The starting design is a 69-residue minibinder that lays two helices across the strands and loops of its target, a DUF3060 domain-containing protein from Actinomycetes.

Target sequence: MRAHRFFALAALAVIALAGCGSNDKQASPSTSSTTGTSGAQLEVGNTINYGSFGTTTELDCGDGKSLNVGGSNNTLTVTGTCSTVSIGGADNKITFDKIDKRLNIVGLNNTITYKDGDPQVENLGNNNTVNKG

Starting design: NFEDKSLKEKIRALRKMIKVLSEHLKTWEKNLKEAKKKGESEEVVRHIQIVVQLDKDEIREAREFIAAN

Backbone model:
């Protein structure tokens, strides 16, 4: 019949075991005690790439990594010293300890605060807010 | 504020935004390739794909505004 009977009737090599493939909505967030991240976080070279939706998490630039943020509705706390930061997407609220060289913001309704540093700031897009403090 | 700009200033701002957003998009397209290469989960790949699509949509909307004005 439909997907919920998929397990029994699919009869494909993957069905019984991968019946969850079509219903793979349960990357179930068991109650984890870790300061969780549930989005895409990928480090490439000296750059952290965080792309997620509706998450609250902590990132660490350490000693001068760069950071690219994509996605929407994220609340991020970024520790350490970030060298170059690029923020895309919408409705992100991000606080940095320090941005050293550059901050580019594109997209909509992003709110960025950095406590320290004197980066070159390009605030593009619409209704983005950048504060030092 | 973008809304307070004259039409000509809006178009100029959108052209600049498209340039930076295109660089952002290229970075996320590279991230998609890297995630697949590293064997990241389907959920991670899906999140990156959505980021890529959102950037493409925003560029298209900005270009449509420019073309209409």
């Amino acid at each position: 019949m439909r997907a919920h009977r998929f397990f029994a009737l699919a009869a494909l090599a993957v069905i019984a075991l991968a019946g969850c493939g079509s219903n793979d909505k349960q990357a179930s967030p068991s109650t984890s005690s870790t300061t969780g991240t549930s989005g895409a976080q990928l480090e490439v070279g000296n750059t952290i790439n965080y792309g997620s939706f509706g998450t609250t998490t902590e990132l660490d630039c350490g000693d001068g990594k760069s950071l690219n943020v994509g996605g929407s509705n994220n609340t991020l706390t970024v520790t350490g010293t970030c060298s170059t930061v690029s923020i895309g997407g919408a409705d992100n609220k991000i606080t940095f300890d320090k941005i050293d060289k550059r901050l580019n913001i594109v997209g909509l309704n992003n709110t960025i605060t950095y406590k320290d540093g004197d980066p070159q700031v390009e605030n593009l897009g619409n209704n983005n807010t950048v504060n030092k403090g | 504020n973008f809304e307070d700009k004259s039409l000509k200033e809006k178009i100029r701002a959108l052209r600049k935004m498209i340039k930076v957003l295109s660089e952002h998009l290229k970075t996320w397209e590279k991230n998609l390739k890297e995630a697949k290469k590293k064997g990241e989960s389907e959920e991670v790949v899906r999140h990156i794909q959505i980021v890529v699509q959102l950037d493409k949509d925003e560029i298209r909307e900005a270009r449509e505004f420019i073309a209409a004005n």

On the binder's first helix, M17, V20 and L21 cover a patch around target V106 and L124, H24 hydrogen-bonds to the backbone of target V69, and W28 lies across two strands. The second helix meets target A40 and F53. All structures are computed, and each effect on binding is a judgement drawn from a structure prediction model's assessment of the interface, not from measurement.

Trial 1 makes the swap K38R at the end of the first helix, where lysine touches target L42 and hydrogen-bonds to the backbone of target E43. Predicted binding is stronger, and this variant becomes the working design. Arginine keeps both interactions, while binder E34 moves from target V44 to L42 and binder E61 reaches target R5. Its broader charged group may suit the backbone bond, though the contacts do not settle this.

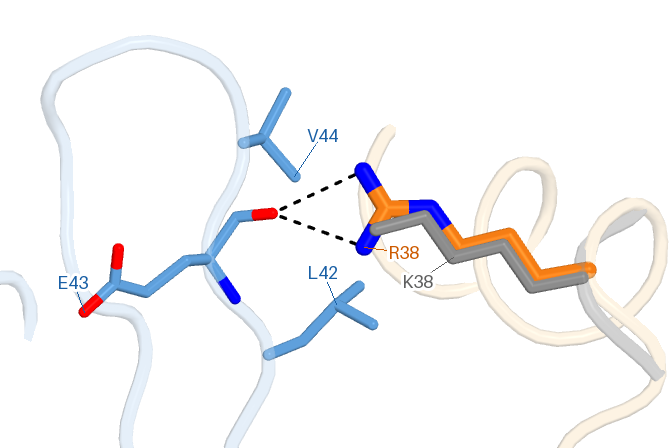
K38R near target L42, E43 and V44, with the old binder laid onto the new pose (old side chain gray, new orange, target residues blue). Here and below, any dashes link polar atoms that lie close in one sampled model; the text counts only contacts that most of the models share.

Trial 2 combines F2L, in the opening loop against target N126, with V20W, on the first helix against target V106 and L124. Predicted affinity decreases sharply, and neither swap is kept. The binder can no longer be placed reliably. Tryptophan may be too bulky here, but the loss of the F2 ring could also contribute.

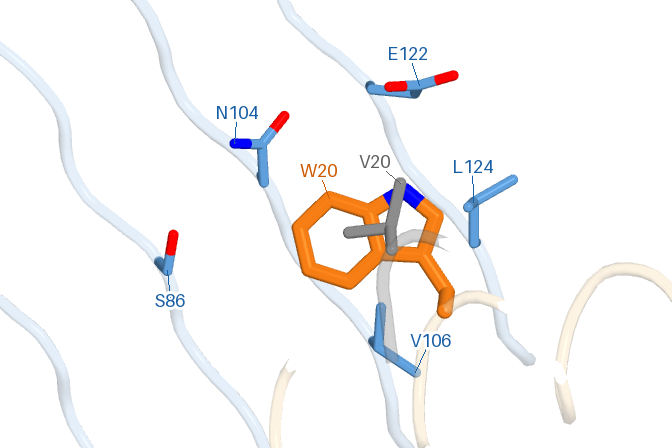
V20W with target V106, E122 and L124.

Trial 3 introduces G39S in the loop between the binder's helices, where glycine has no lasting target contact. Predicted binding is essentially unchanged, and glycine stays. Serine also remains off the target, which probably explains the tolerance.

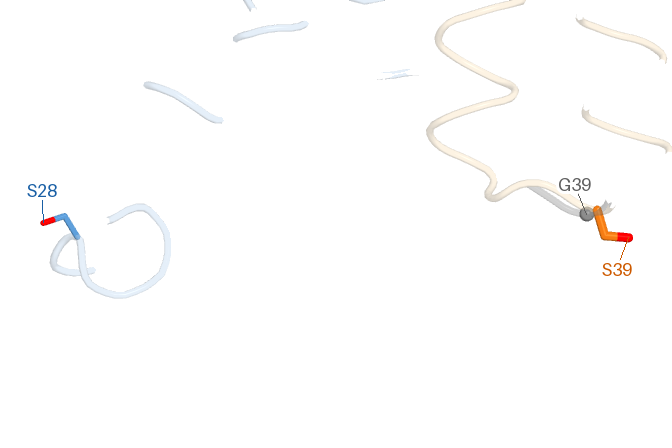
G39S with target S28.

In trial 4, H47F replaces a second-helix histidine resting on target G39, A40 and F53. Predicted binding is weaker, so histidine is retained. Phenylalanine keeps target G39 and F53 but misses A40, and binder V51 leaves target G51. The larger ring may seat this helix less well.

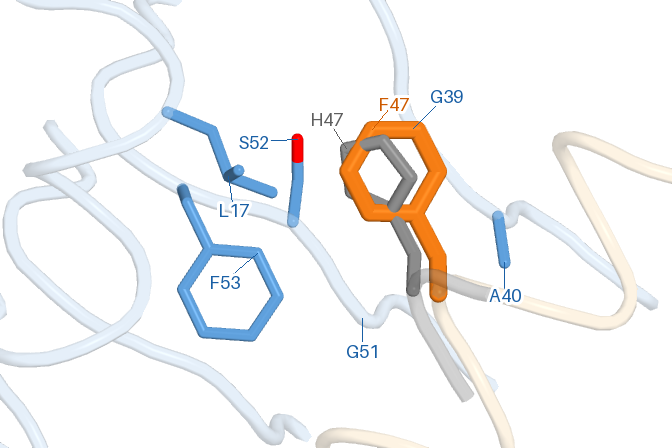
H47F with target G39, A40 and F53.

Trial 5 pairs N31L with R38K on the first helix. N31 hydrogen-bonds to target N49, and R38 engages target L42 and E43. Predicted affinity decreases greatly, and the pair is dropped. In a shifted pose, leucine touches target L42 and N49 without the hydrogen bond, and lysine finds no stable partner. Undoing the first swap probably costs something, and removing the asparagine amide may add to it.

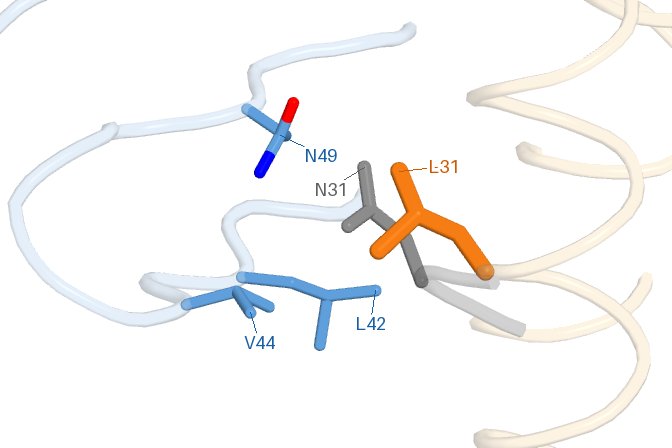
N31L with target L42, V44 and N49.

Trial 6 tests E58S on the second helix, where glutamate only grazes target F6, L9 and G107. The result is weaker predicted binding, and the swap is set aside. Serine has no consistent contact, and the binder shifts, separating its M17, W28 and I48 from target G125, V69 and A40, respectively. A long side chain here may help steady the pose even through light contact.

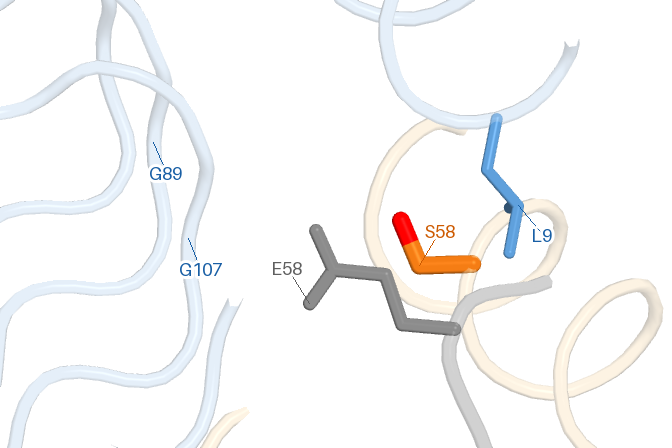
E58S with target L9, G89 and G107.

Trial 7 makes the swap M17H on the first helix, where methionine lies against target G125. Predicted binding is much weaker, and methionine stays. Histidine hydrogen-bonds to the backbone of target L124, but the pose moves. A flexible, nonpolar chain seems to fit this loop better than a rigid polar ring, even one that adds a bond.

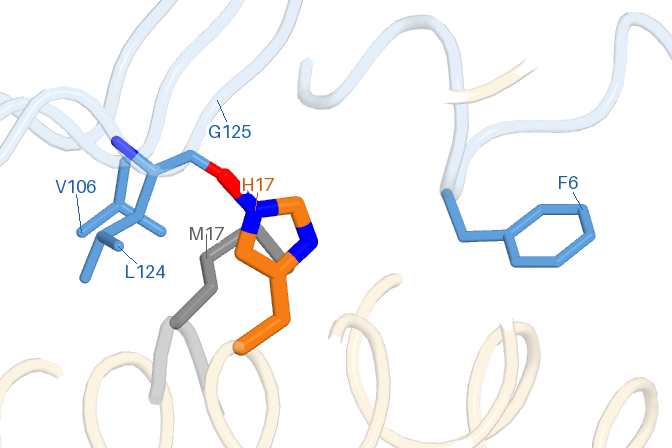
M17H with target V106, L124 and G125.

In trial 8, V51E changes a second-helix valine that sits on target G51, F53 and G70. Predicted affinity decreases steeply, and the swap is rejected. No dependable pose emerges. Two glycines and an aromatic ring offer nothing to balance a negative charge, so burying glutamate there is probably costly.

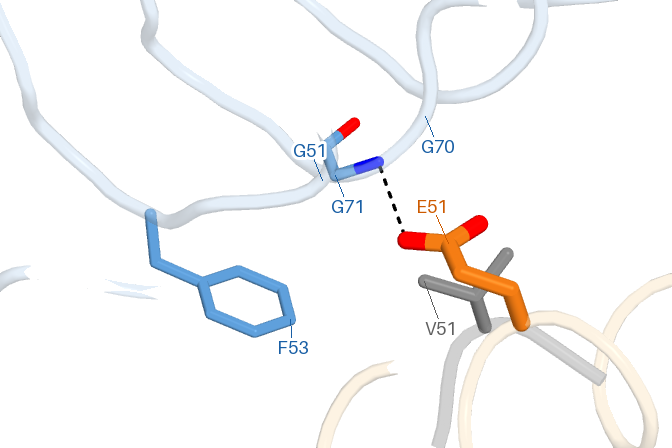
V51E with target G51, F53 and G70.

Trial 9 joins V20Q, at the valine facing target V106 and L124, with E58N, at the glutamate skimming target F6, L9 and G107. Predicted binding is far weaker, and the working design stands. Glutamine keeps the valine's partners and hydrogen-bonds to target E122, while asparagine just brushes target F6 and L9. Binder H24 gains a bond to target N68, but binder W28 and H47 lose target V69 and F53, respectively. Extra length at position 20, shorter reach at 58, or both may outweigh the new bonds.

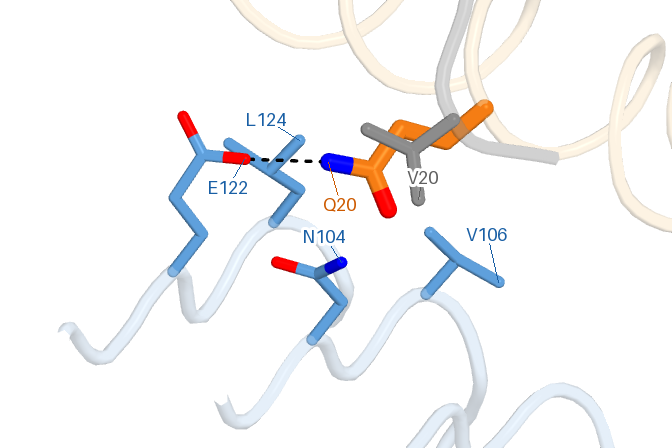
V20Q with target V106, E122 and L124.

Trial 10 combines G39A, at the binder's noncontacting loop position, with E61K, where a second-helix glutamate hydrogen-bonds to the backbone of target R5 and F6. There is a large decrease in predicted affinity, and both swaps are discarded. Neither new residue holds a contact, and the pose shifts. Lysine's side chain cannot accept hydrogen bonds as glutamate's does, although alanine could also strain the turn.

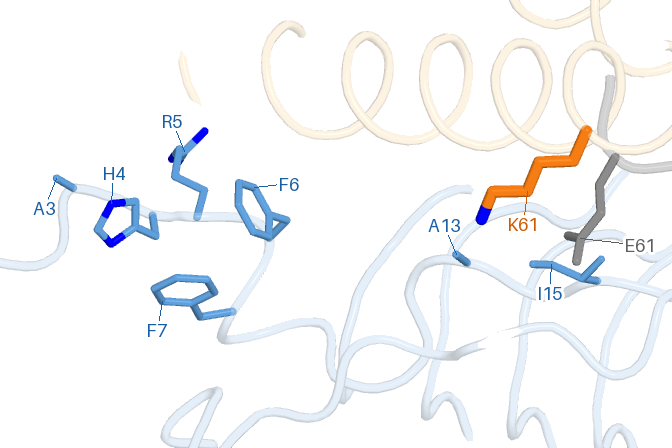
E61K with target R5, F6 and F7.

Trial 11 makes the swaps F2G and W28G. F2 touches target N126, while W28 spans target N49 to G51 and N68 to G70. Predicted binding is much weaker, so both rings stay. The model cannot settle on a placement for this variant. Uncovering the glycine-containing strands beneath the tryptophan is a plausible cause, but the two swaps are not separated.

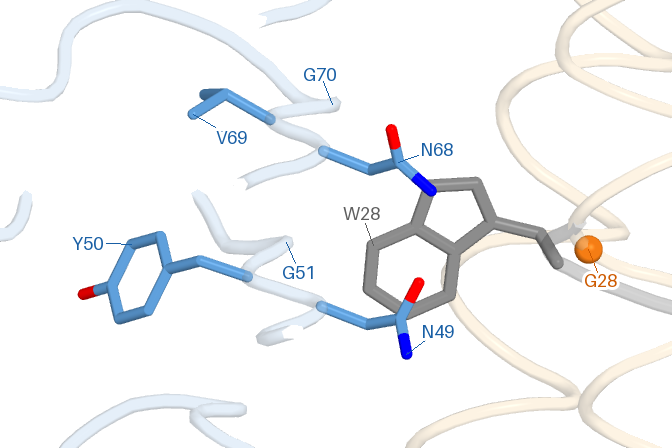
W28G with target N49, Y50, G51, N68, V69 and G70.

Trial 12 tests R60Y at a second-helix position with no regular target partner. Predicted affinity is about the same, and arginine is retained. Binder I50 picks up target L17, but tyrosine itself stays unengaged, suggesting that this position matters little to the interface.

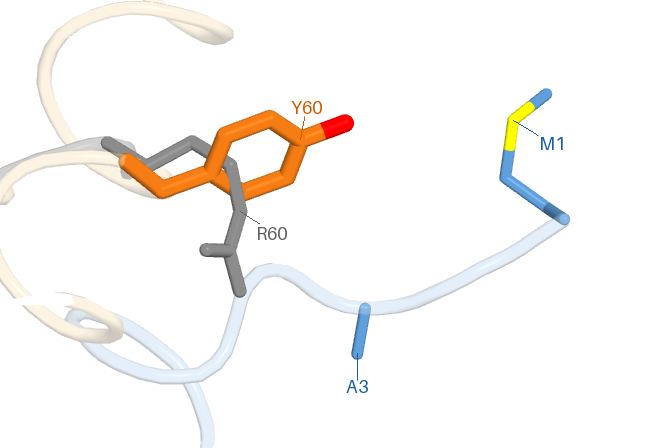
R60Y with target M1 and A3.

Trial 13 puts I50M and E58M on the second helix, where I50 rests on target F53 and E58 lightly meets target F6, L9 and G107. Predicted affinity increases, and both swaps enter the working design. M50 keeps target F53, M58 settles on target G89, and binder L54 gains target G71, although binder H47 and E61 give up packing against target F53 and R5, respectively. Methionine at 58 may supply the reach that serine and asparagine lack, without glutamate's charge, but I50M could share the credit.

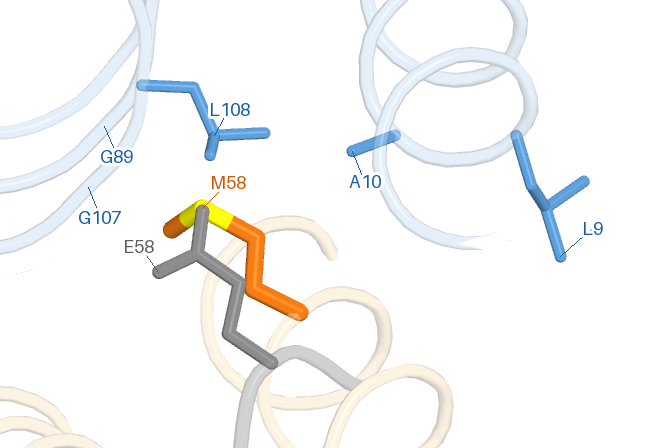
E58M with target G89, G107 and L108.

Trial 14 pairs W28N with N31M. The tryptophan covers target N49 to G51, V69 and G70, and the asparagine touches target L42 and hydrogen-bonds to target N49. Predicted binding is far weaker, and neither swap is carried forward. The binder's position becomes uncertain, plausibly because a broad aromatic face and a neighbouring polar anchor disappear together.

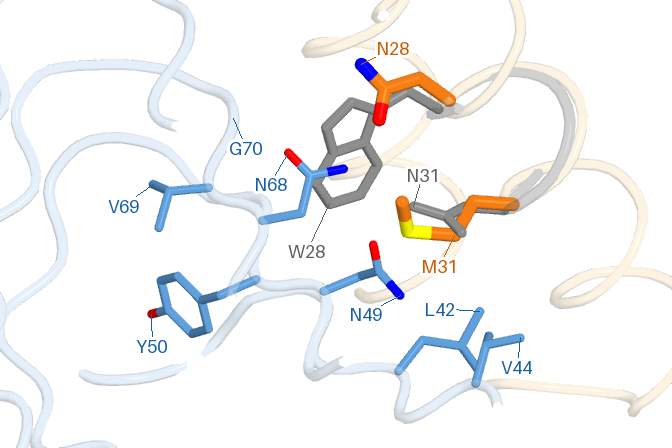
W28N and N31M laid onto the earlier design's pose, with target L42, N49, Y50 and G70.

Trial 15 makes two first-helix swaps, V20G opposite target V106 and L124, and E34I where glutamate touches target L42. Predicted binding is much stronger, and the working design takes both. Isoleucine covers target L42 and V44, while glycine only skims the valine's former partners. Binder M17 forms a backbone-to-backbone hydrogen bond with target L124, the backbone of binder F2 bonds to target N127, and binder A35 replaces R38 against target L42. Glycine may let the helix approach more closely, and isoleucine probably suits a nonpolar patch better than glutamate, but their shares are unknown.

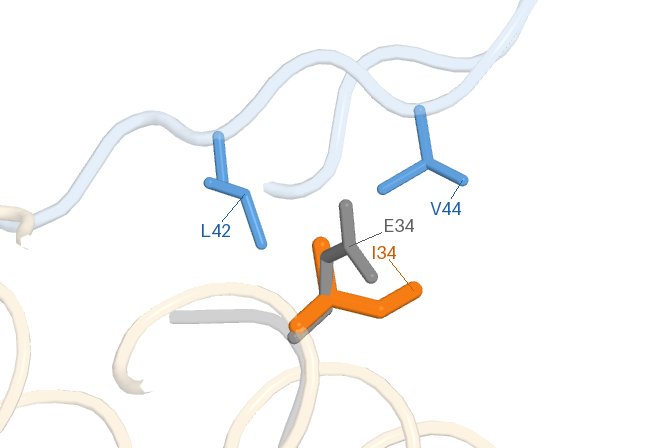
E34I with target L42 and V44.

In trial 16, I34M replaces the isoleucine now lying on target L42 and V44. Predicted binding hardly changes, and isoleucine stays. Methionine touches only target L42, so nonpolar contact with that residue may be sufficient.

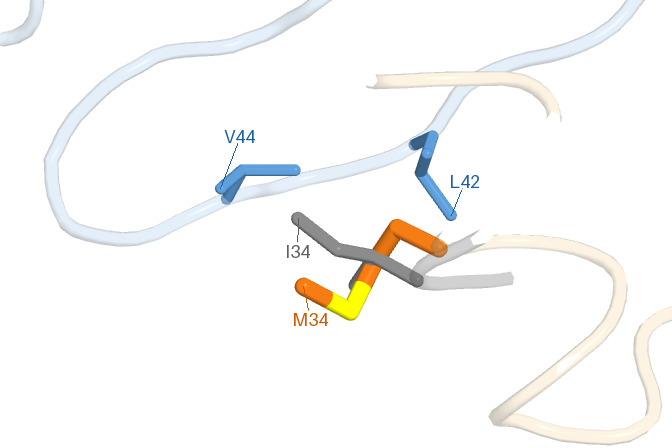
I34M with target L42 and V44.

Trial 17 introduces I48K on the second helix, where isoleucine sits against target A40. Predicted affinity decreases sharply, and the swap is not kept. The variant has no well-defined pose, perhaps because a long, charged side chain fits poorly against this small nonpolar residue.

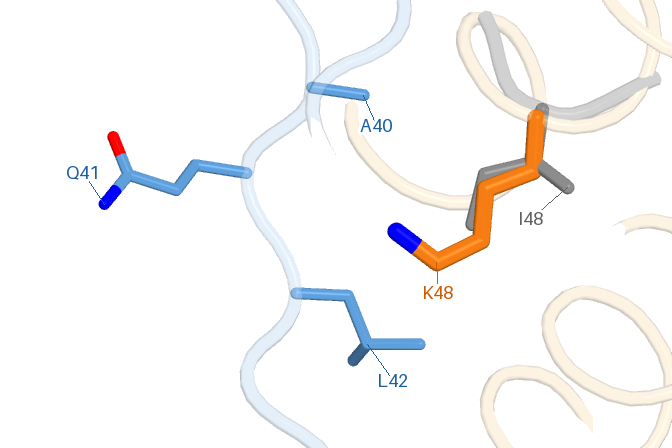
I48K laid onto the earlier design's pose, with target A40, Q41 and L42.

The best design overall is the one from trial 15, carrying V20G, E34I, K38R, I50M and E58M. Its interface is modelled with confidence, and its predicted binding is much stronger than that of the start.

Final design: NFEDKSLKEKIRALRKMIKGLSEHLKTWEKNLKIAKKRGESEEVVRHIQMVVQLDKDMIREAREFIAAN

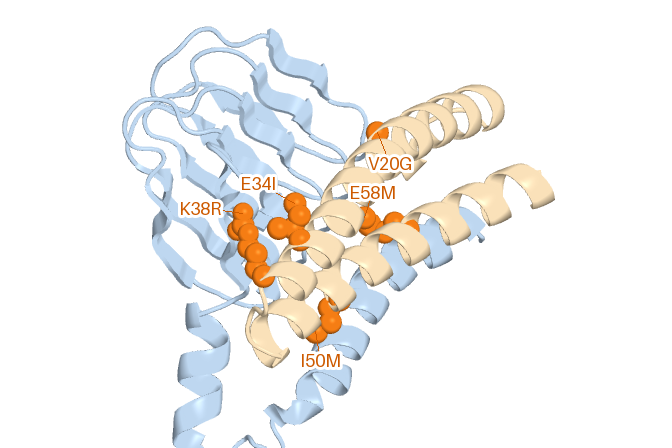
The final complex, with the target pale blue, the binder pale orange and side chains that differ from the start as orange spheres.

Against this target, the predictions favor a largely nonpolar face with a few well-placed hydrogen bonds. On the binder's first helix, that means a broad aromatic W28 over target G51 and G70, flanked by H24 bonding to the target backbone and N31 bonding to target N49. They also favor a flexible M17 by target G125 and R38 at the backbone of target E43. A minimal residue at 20 and a hydrophobic one at 34 are favored as a pair.

On the second helix, the preferred set is H47 and I48 against target A40, nonpolar M50, V51 and L54 around target F53, a long M58 reaching target G89 and L108, and E61 beside target F6. The clearest things to avoid are charge at binder positions 48 and 51, histidine at 17, phenylalanine at 47 and a short side chain at 58. Paired swaps also argue, less directly, against enlarging position 20, reversing the charge at 61, or replacing F2, W28 or N31.